# Reading a minibinder interface, edit by edit

The surface this binder covers on its target, a DUF2442 domain-containing protein from a Deltaproteobacteria bacterium, runs across a strand and the neighboring loops and helices. It mixes acidic side chains with aromatic and aliphatic ones.

Target sequence: MTPRLKNAEYAGGYRIRICFADGRAGEIDLAGDLWGEVFAPLKDVEVFRRFRVDTDLNTIARDTGADLAPEYLYDRVSEVSAPRGTHSSRR

Starting minibinder, 91 residues: NEEERMREITIKELKKVKKELEKMIKEGEKDKNLGLVGIDPNGKPDSLSKPSSPESLLERVEIRIKRLKKGEKIKFYEPIRILTLEELKNQ

Backbone model:
Amino acid sequence: MTPRLKNAEYAGGYRIRICFADGRAGEIDLAGDLWGEVFAPLKDVEVFRRFRVDTDLNTIARDTGADLAPEYLYDRVSEVSAPRGTHSSRR
Amino acid sequence: NEEERMREITIKELKKVKKELEKMIKEGEKDKNLGLVGIDPNGKPDSLSKPSSPESLLERVEIRIKRLKKGEKIKFYEPIRILTLEELKNQ
């Protein structure tokens, strides 16, 4: 089960700053998720930035209800918020 | 003009989507990118849920059913369709 999503803020471009209740937090870039004609409207930054935290879905969603999978967001945030002692020095 | 064709999604419509997803899971659907899609009156596709595994999508459909039972409303275009990744690319 994915921890509770505490906060999500627009961070410019197609980036969103996200924090989960387990303390994992980070800024993720969703540009790679906007492929195809189905998601082409979100390539308009003004459309993209109009999202809300939806506590029932435990994710971000647009006013039309369009959402992302909560586990996807958590995996992406975990990649940038993982303990850094072993992997922070990549060359 | 069809610009005012957005309508409230019913529990009945979501239950049909739920049953379709359950059948896909039972039959061993392996596509990890299934989406719920409608087309707005201007011909632009819009997603009710970003593509994800059938199991993750089913979970979010069940949550939306609970929200409708609590009196919340979701407005969207056309009947909701489940599309595979290949179908989404052909939009």

All structures and binding outcomes here are computed, and none has been measured. Each mutant is made from the best design so far and compared with it.

## 1. Ser49Arg

Problem: Ser49, on the binder's second strand, hydrogen-bonds to target Asp67. Would Ser49Arg be preferred over the starting design?

Solution: No, the starting design is predicted to bind better. The mutant has no reliable bound structure. Arginine complements aspartate in charge, but may be too long for this spot.

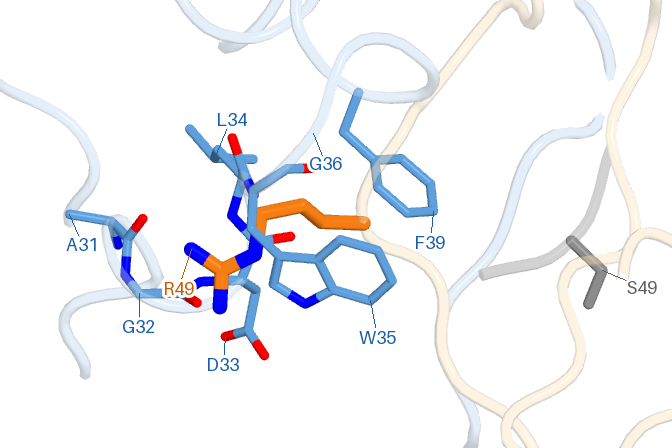
Ser49Arg overlaid on the earlier design's pose near target Leu34, Trp35 and Phe39, with the old side chain gray, the new one orange and target residues blue. The close-ups each come from a single predicted structure, whose polar contacts are dashed; the text follows the consensus of the predictions, so the two can differ.

## 2. Arg64Ile

Problem: Arg64, on the binder's second helix, rests against target Leu57, hydrogen-bonds to the Gly65 backbone and forms a salt bridge with Asp67. How does Arg64Ile change binding?

Solution: It erodes predicted binding, leaving the binder's placement uncertain. Isoleucine can supply neither the salt bridge nor the side-chain hydrogen bond, which probably explains the loss.

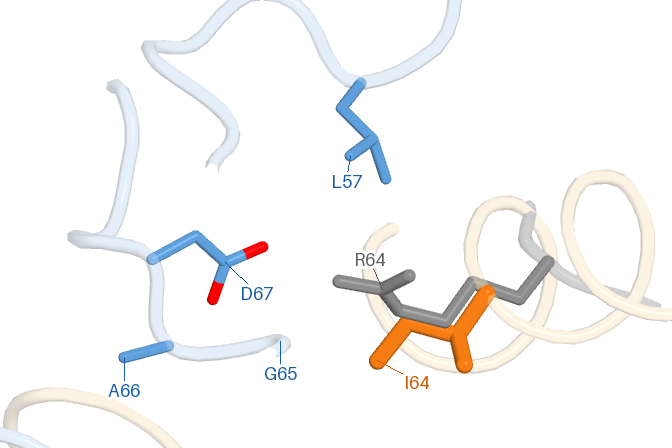
Arg64Ile beside target Leu57, Gly65 and Asp67.

## 3. Arg64Gln

Problem: Arg64Gln puts an amide in place of the same binder arginine, the partner of target Leu57, Gly65 and Asp67. True or false: the mutant no longer binds as well.

Solution: True, it is expected to bind less well, and no dependable complex emerges. Glutamine can donate hydrogen bonds but is neutral, suggesting that polarity alone is insufficient here.

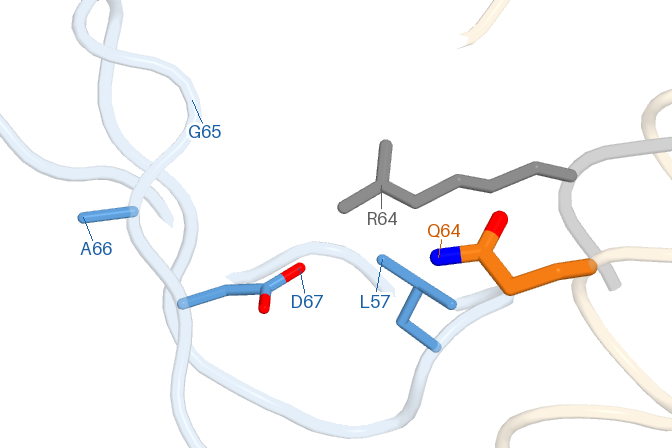
Arg64Gln beside target Leu57, Gly65 and Asp67.

## 4. Leu88Phe

Problem: Leu88, on the binder's third helix, lies against target Trp35. Is Leu88Phe worth pursuing?

Solution: No, predicted binding is worse, and the docking is doubtful. Aromatic rings can pair well, but a broad, rigid ring may not fit where leucine does.

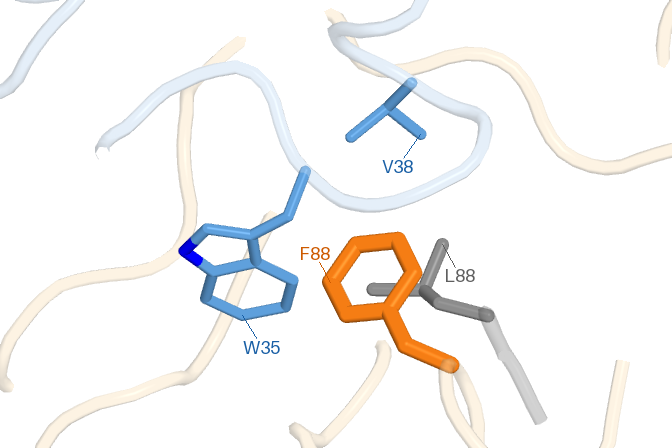
Leu88Phe near target Trp35 and Val38.

## 5. Arg60Val

Problem: Arg60, on the binder's second helix, touches target Leu57, Ala69 and Pro70 and forms a salt bridge with Asp67. Does Arg60Val hurt binding?

Solution: Yes, it hurts predicted binding, and the binder finds no convincing position. Short, neutral valine presumably gives up both reach and charge.

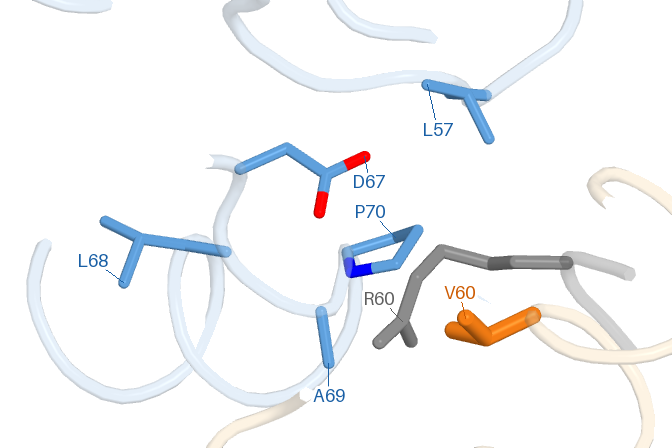
Arg60Val among target Leu57, Asp67, Ala69 and Pro70.

## 6. Arg60Leu

Problem: Arg60Leu places a longer hydrophobic side chain where the binder's arginine meets target Leu57, Asp67, Ala69 and Pro70. Would this mutant be preferred?

Solution: No, the starting design has the better predicted binding. The complex is again uncertain. Extra nonpolar surface apparently cannot replace the salt bridge.

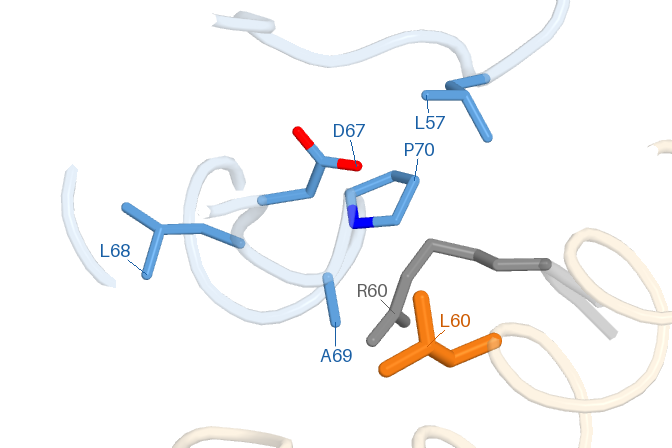
Arg60Leu among target Leu57, Asp67, Ala69 and Pro70.

## 7. Ser56His

Problem: Ser56, on the binder's second helix, hydrogen-bonds to target Glu71. What does Ser56His do to binding?

Solution: It weakens computed binding, with no trustworthy bound arrangement. Histidine can form hydrogen bonds too, but its ring may be too bulky to take the hydroxyl's place.

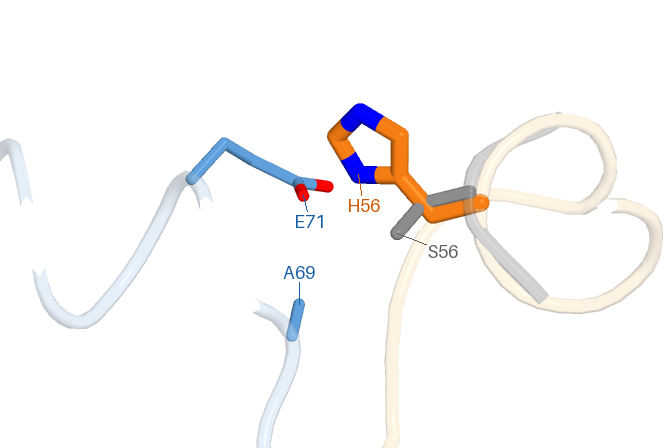
Ser56His overlaid on the earlier design's pose, near target Ala69 and Glu71.

## 8. Lys50Ala

Problem: Lys50, on the binder's second strand, contacts target Phe39 and Leu68, and its backbone hydrogen-bonds to that of Asp67. True or false: with Lys50Ala, the binder no longer binds as well.

Solution: False; it is predicted to bind far better, and the edit is carried forward. Ala50 keeps the Phe39 contact and the backbone bond. The Leu68 contact goes, as does binder Leu48's packing against target Gly65. A methyl group plausibly suits these hydrophobic surroundings better than a long, charged chain that is costly to bury.

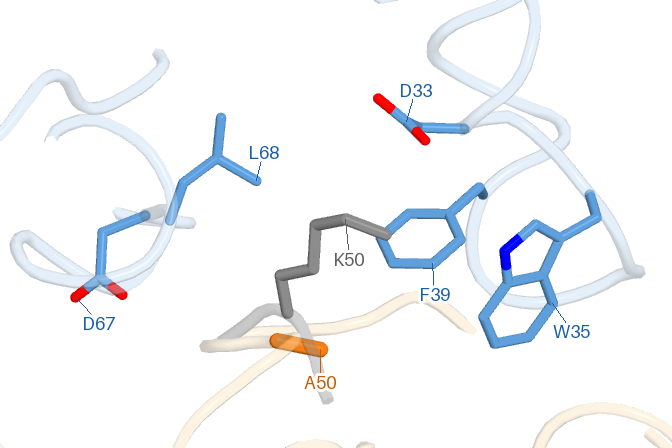
Lys50Ala near target Trp35, Phe39, Asp67 and Leu68.

## 9. Ser56Glu

Problem: The best design so far now carries Ala50, and its Ser56 still hydrogen-bonds to target Glu71. Is Ser56Glu worth pursuing?

Solution: No, it is expected to bind worse. Glu56 sits against target Glu71, likely trading a hydrogen bond for repulsion between negative charges. Elsewhere, binder Met6 gains contact with target Thr64, while binder Lys89 leaves target Trp35.

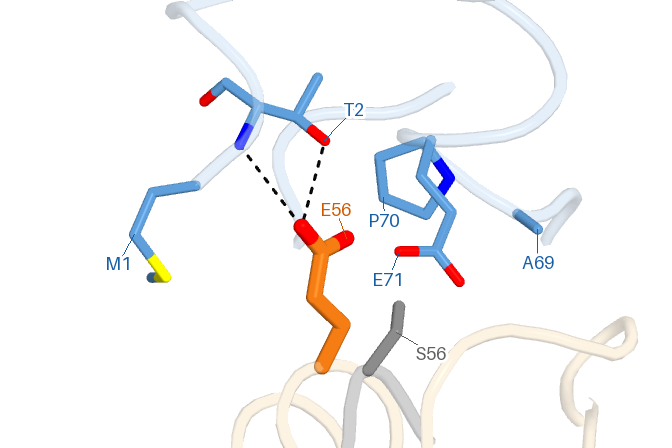
Ser56Glu near target Ala69, Pro70 and Glu71.

## 10. Ser49Arg

Problem: Binder Ser49 hydrogen-bonds to target Asp67 and now has alanine as its neighbor. Does Ser49Arg hurt binding in this setting?

Solution: Yes, it greatly hurts predicted binding, and no credible complex forms. Shortening the neighbor does not rescue arginine, which suggests that position 49 itself needs a small side chain.

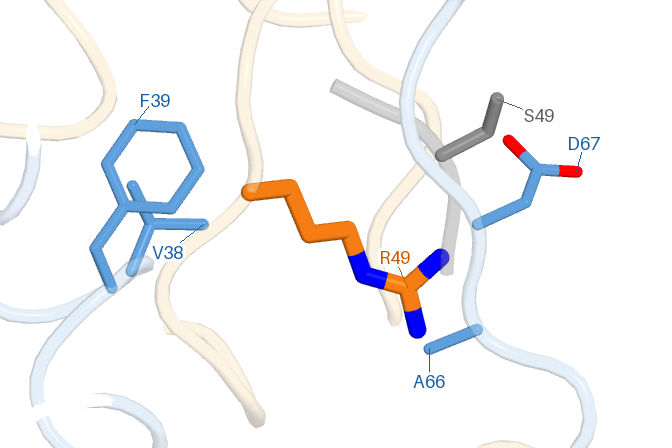
Ser49Arg overlaid on the earlier design's pose, near target Val38, Phe39, Ala66 and Asp67.

## 11. Phe76Gly

Problem: Phe76, in a binder loop, leans on target Thr64 and Ala66. Would Phe76Gly be preferred over the best design so far?

Solution: No, the design with phenylalanine is predicted to bind better. Gly76 has no lasting target contact. Binder Asp46 also loses its salt bridge to target Arg62, and binder Leu48 its backbone bond to target Asp67. The ring may therefore help brace the binder's second strand.

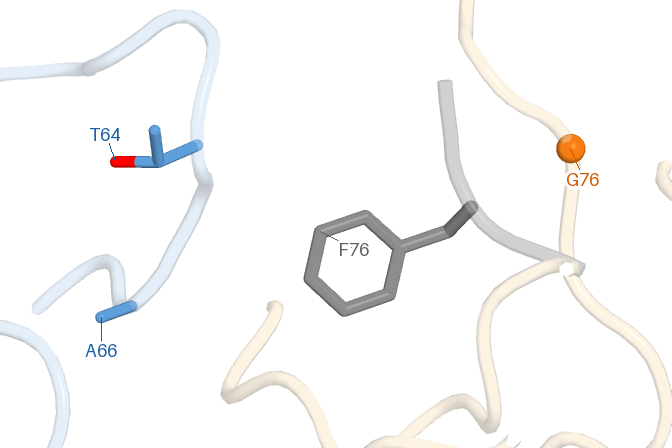
Phe76Gly beside target Thr64 and Ala66.

## 12. Arg64Lys

Problem: In the best design so far, binder Arg64 hydrogen-bonds to the target's Gly65 backbone and pairs with Asp67. How does Arg64Lys change binding?

Solution: It greatly boosts predicted binding, and the edit is kept alongside Ala50. Lys64 makes the same interactions, so the contacts do not explain the gain. Together with the isoleucine and glutamine mutants, this points to a need for positive charge, with lysine's smaller tip perhaps fitting more easily.

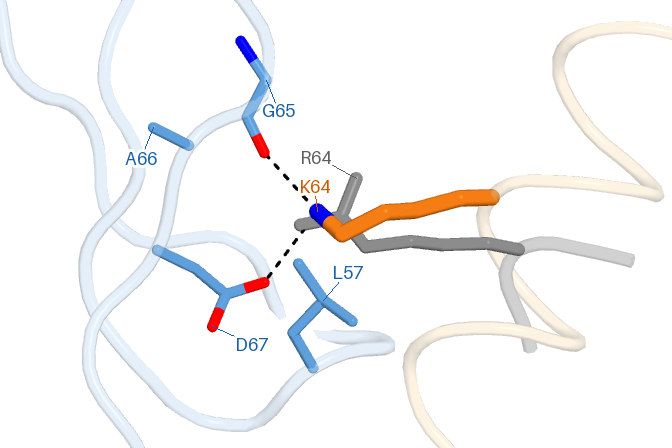
Arg64Lys beside target Leu57, Gly65 and Asp67.

## 13. Arg60Tyr

Problem: Binder Arg60 still spans target Leu57, Ala69 and Pro70 and pairs with Asp67. True or false: with Arg60Tyr, the binder no longer binds as well.

Solution: True, it is predicted to bind far less well, and its placement is unreliable. Tyrosine offers size and a hydroxyl but, like valine and leucine, lacks the charge that seems to matter here.

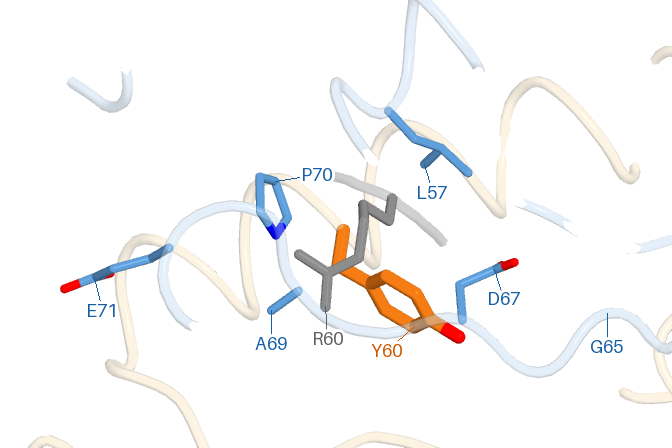
Arg60Tyr among target Leu57, Asp67, Ala69 and Pro70.

## 14. Ile74Phe

Problem: Ile74, in a binder loop, only grazes target Thr64. Is Ile74Phe worth pursuing?

Solution: Not for binding, which is predicted to stay about the same, so Ile74 remains. Phe74 settles against target Gly65, but this peripheral contact appears to add little.

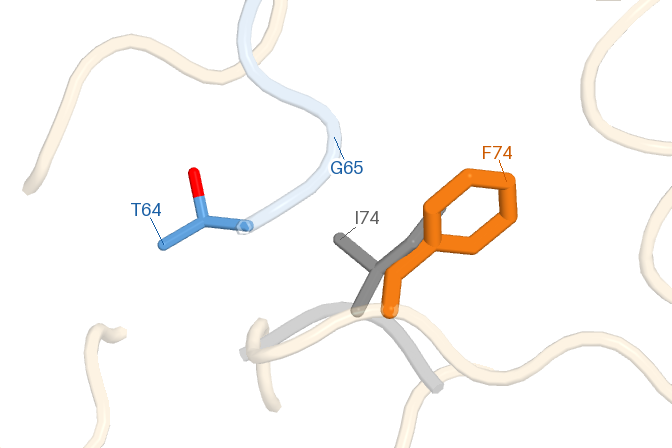
Ile74Phe beside target Thr64 and Gly65.

## 15. Asn33Asp

Problem: Asn33, in a binder loop, hydrogen-bonds to target Trp35. Does Asn33Asp hurt binding?

Solution: No, computed binding is essentially unchanged, and Asn33 stays. Asp33 makes no persistent target contact, while binder Arg60 gains packing against target Asp67. The lost bond may be worth little, or the new packing may offset it.

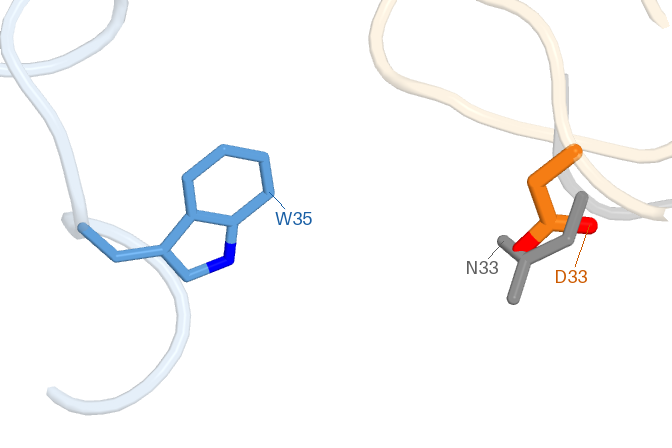
Asn33Asp near target Trp35.

## 16. Leu83Ile

Problem: Leu83, on the binder's third strand, just brushes target Trp35. Would Leu83Ile be preferred over the best design so far?

Solution: No; neither is predicted to bind appreciably better, so Leu83 stays. Ile83 makes no sustained contact with the target, and the original touch was probably too faint to matter.

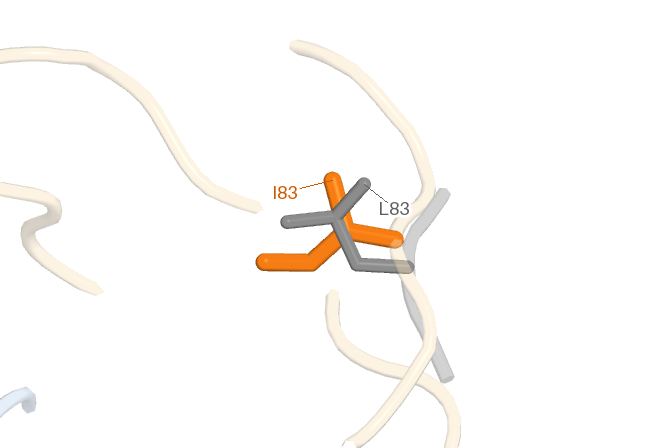
Leu83Ile, with no target residue close enough to be drawn.

## 17. Gly35Met

Problem: Gly35, on the binder's first strand, makes only glancing contact with target Trp35. What does Gly35Met do to binding?

Solution: It sharply erodes predicted binding. Met35 reaches target Val38, but binder Leu88 loses its contact with target Trp35. The added side chain probably crowds the space that lets the tryptophan nestle against the binder.

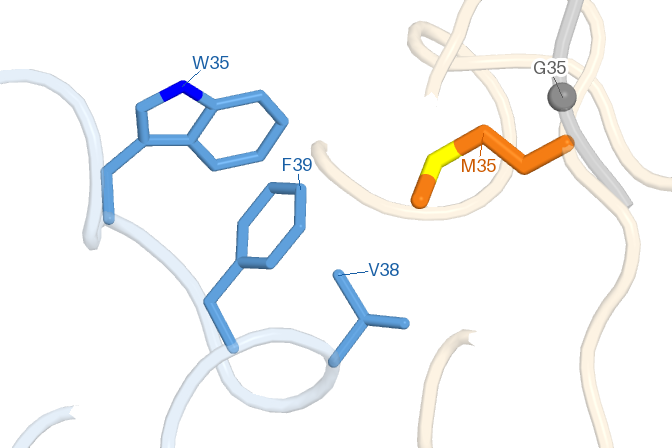
Gly35Met near target Trp35, Val38 and Phe39.

## What this target wants from a binder

The best design overall carries Lys50Ala and Arg64Lys. It is predicted to bind far better than the start, and its interface is modeled with confidence.

Final sequence: NEEERMREITIKELKKVKKELEKMIKEGEKDKNLGLVGIDPNGKPDSLSAPSSPESLLERVEIKIKRLKKGEKIKFYEPIRILTLEELKNQ

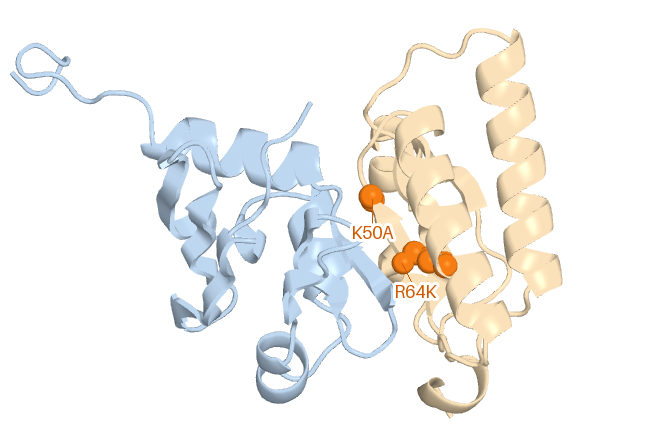
The whole final complex, with the target pale blue, the binder pale orange and the side chains that differ from the start as orange spheres.

The predictions favor a closely paired strand with small side chains at binder positions 49 and 50. Ser49 and the Leu48 backbone both hydrogen-bond to target Asp67. In the final model, Ala50 lies against target Trp35 and makes its backbone bond with Ala69, a shift from its contacts when first introduced.

They also favor positive charge facing target Asp67, with arginine at binder position 60 and lysine at 64, and a small hydroxyl at 56 for target Glu71. Binder Arg67 pairs with target Asp54 and Asp56, and binder Asp46 with target Arg62, though neither position is edited here.

Target Trp35 anchors the hydrophobic side, met by binder Val37, Ala50, Pro51, Leu85 and Leu88. The models favor leucine at binder position 88, glycine at 35 to leave room, and phenylalanine at 76 for support.

The changes to avoid, according to these predictions, are neutral residues at binder positions 60 and 64, an acid facing target Glu71, loss of the ring at 76, and added bulk at 35, 49, 50, 56 or 88. The edits at 33, 74 and 83 make little computed difference.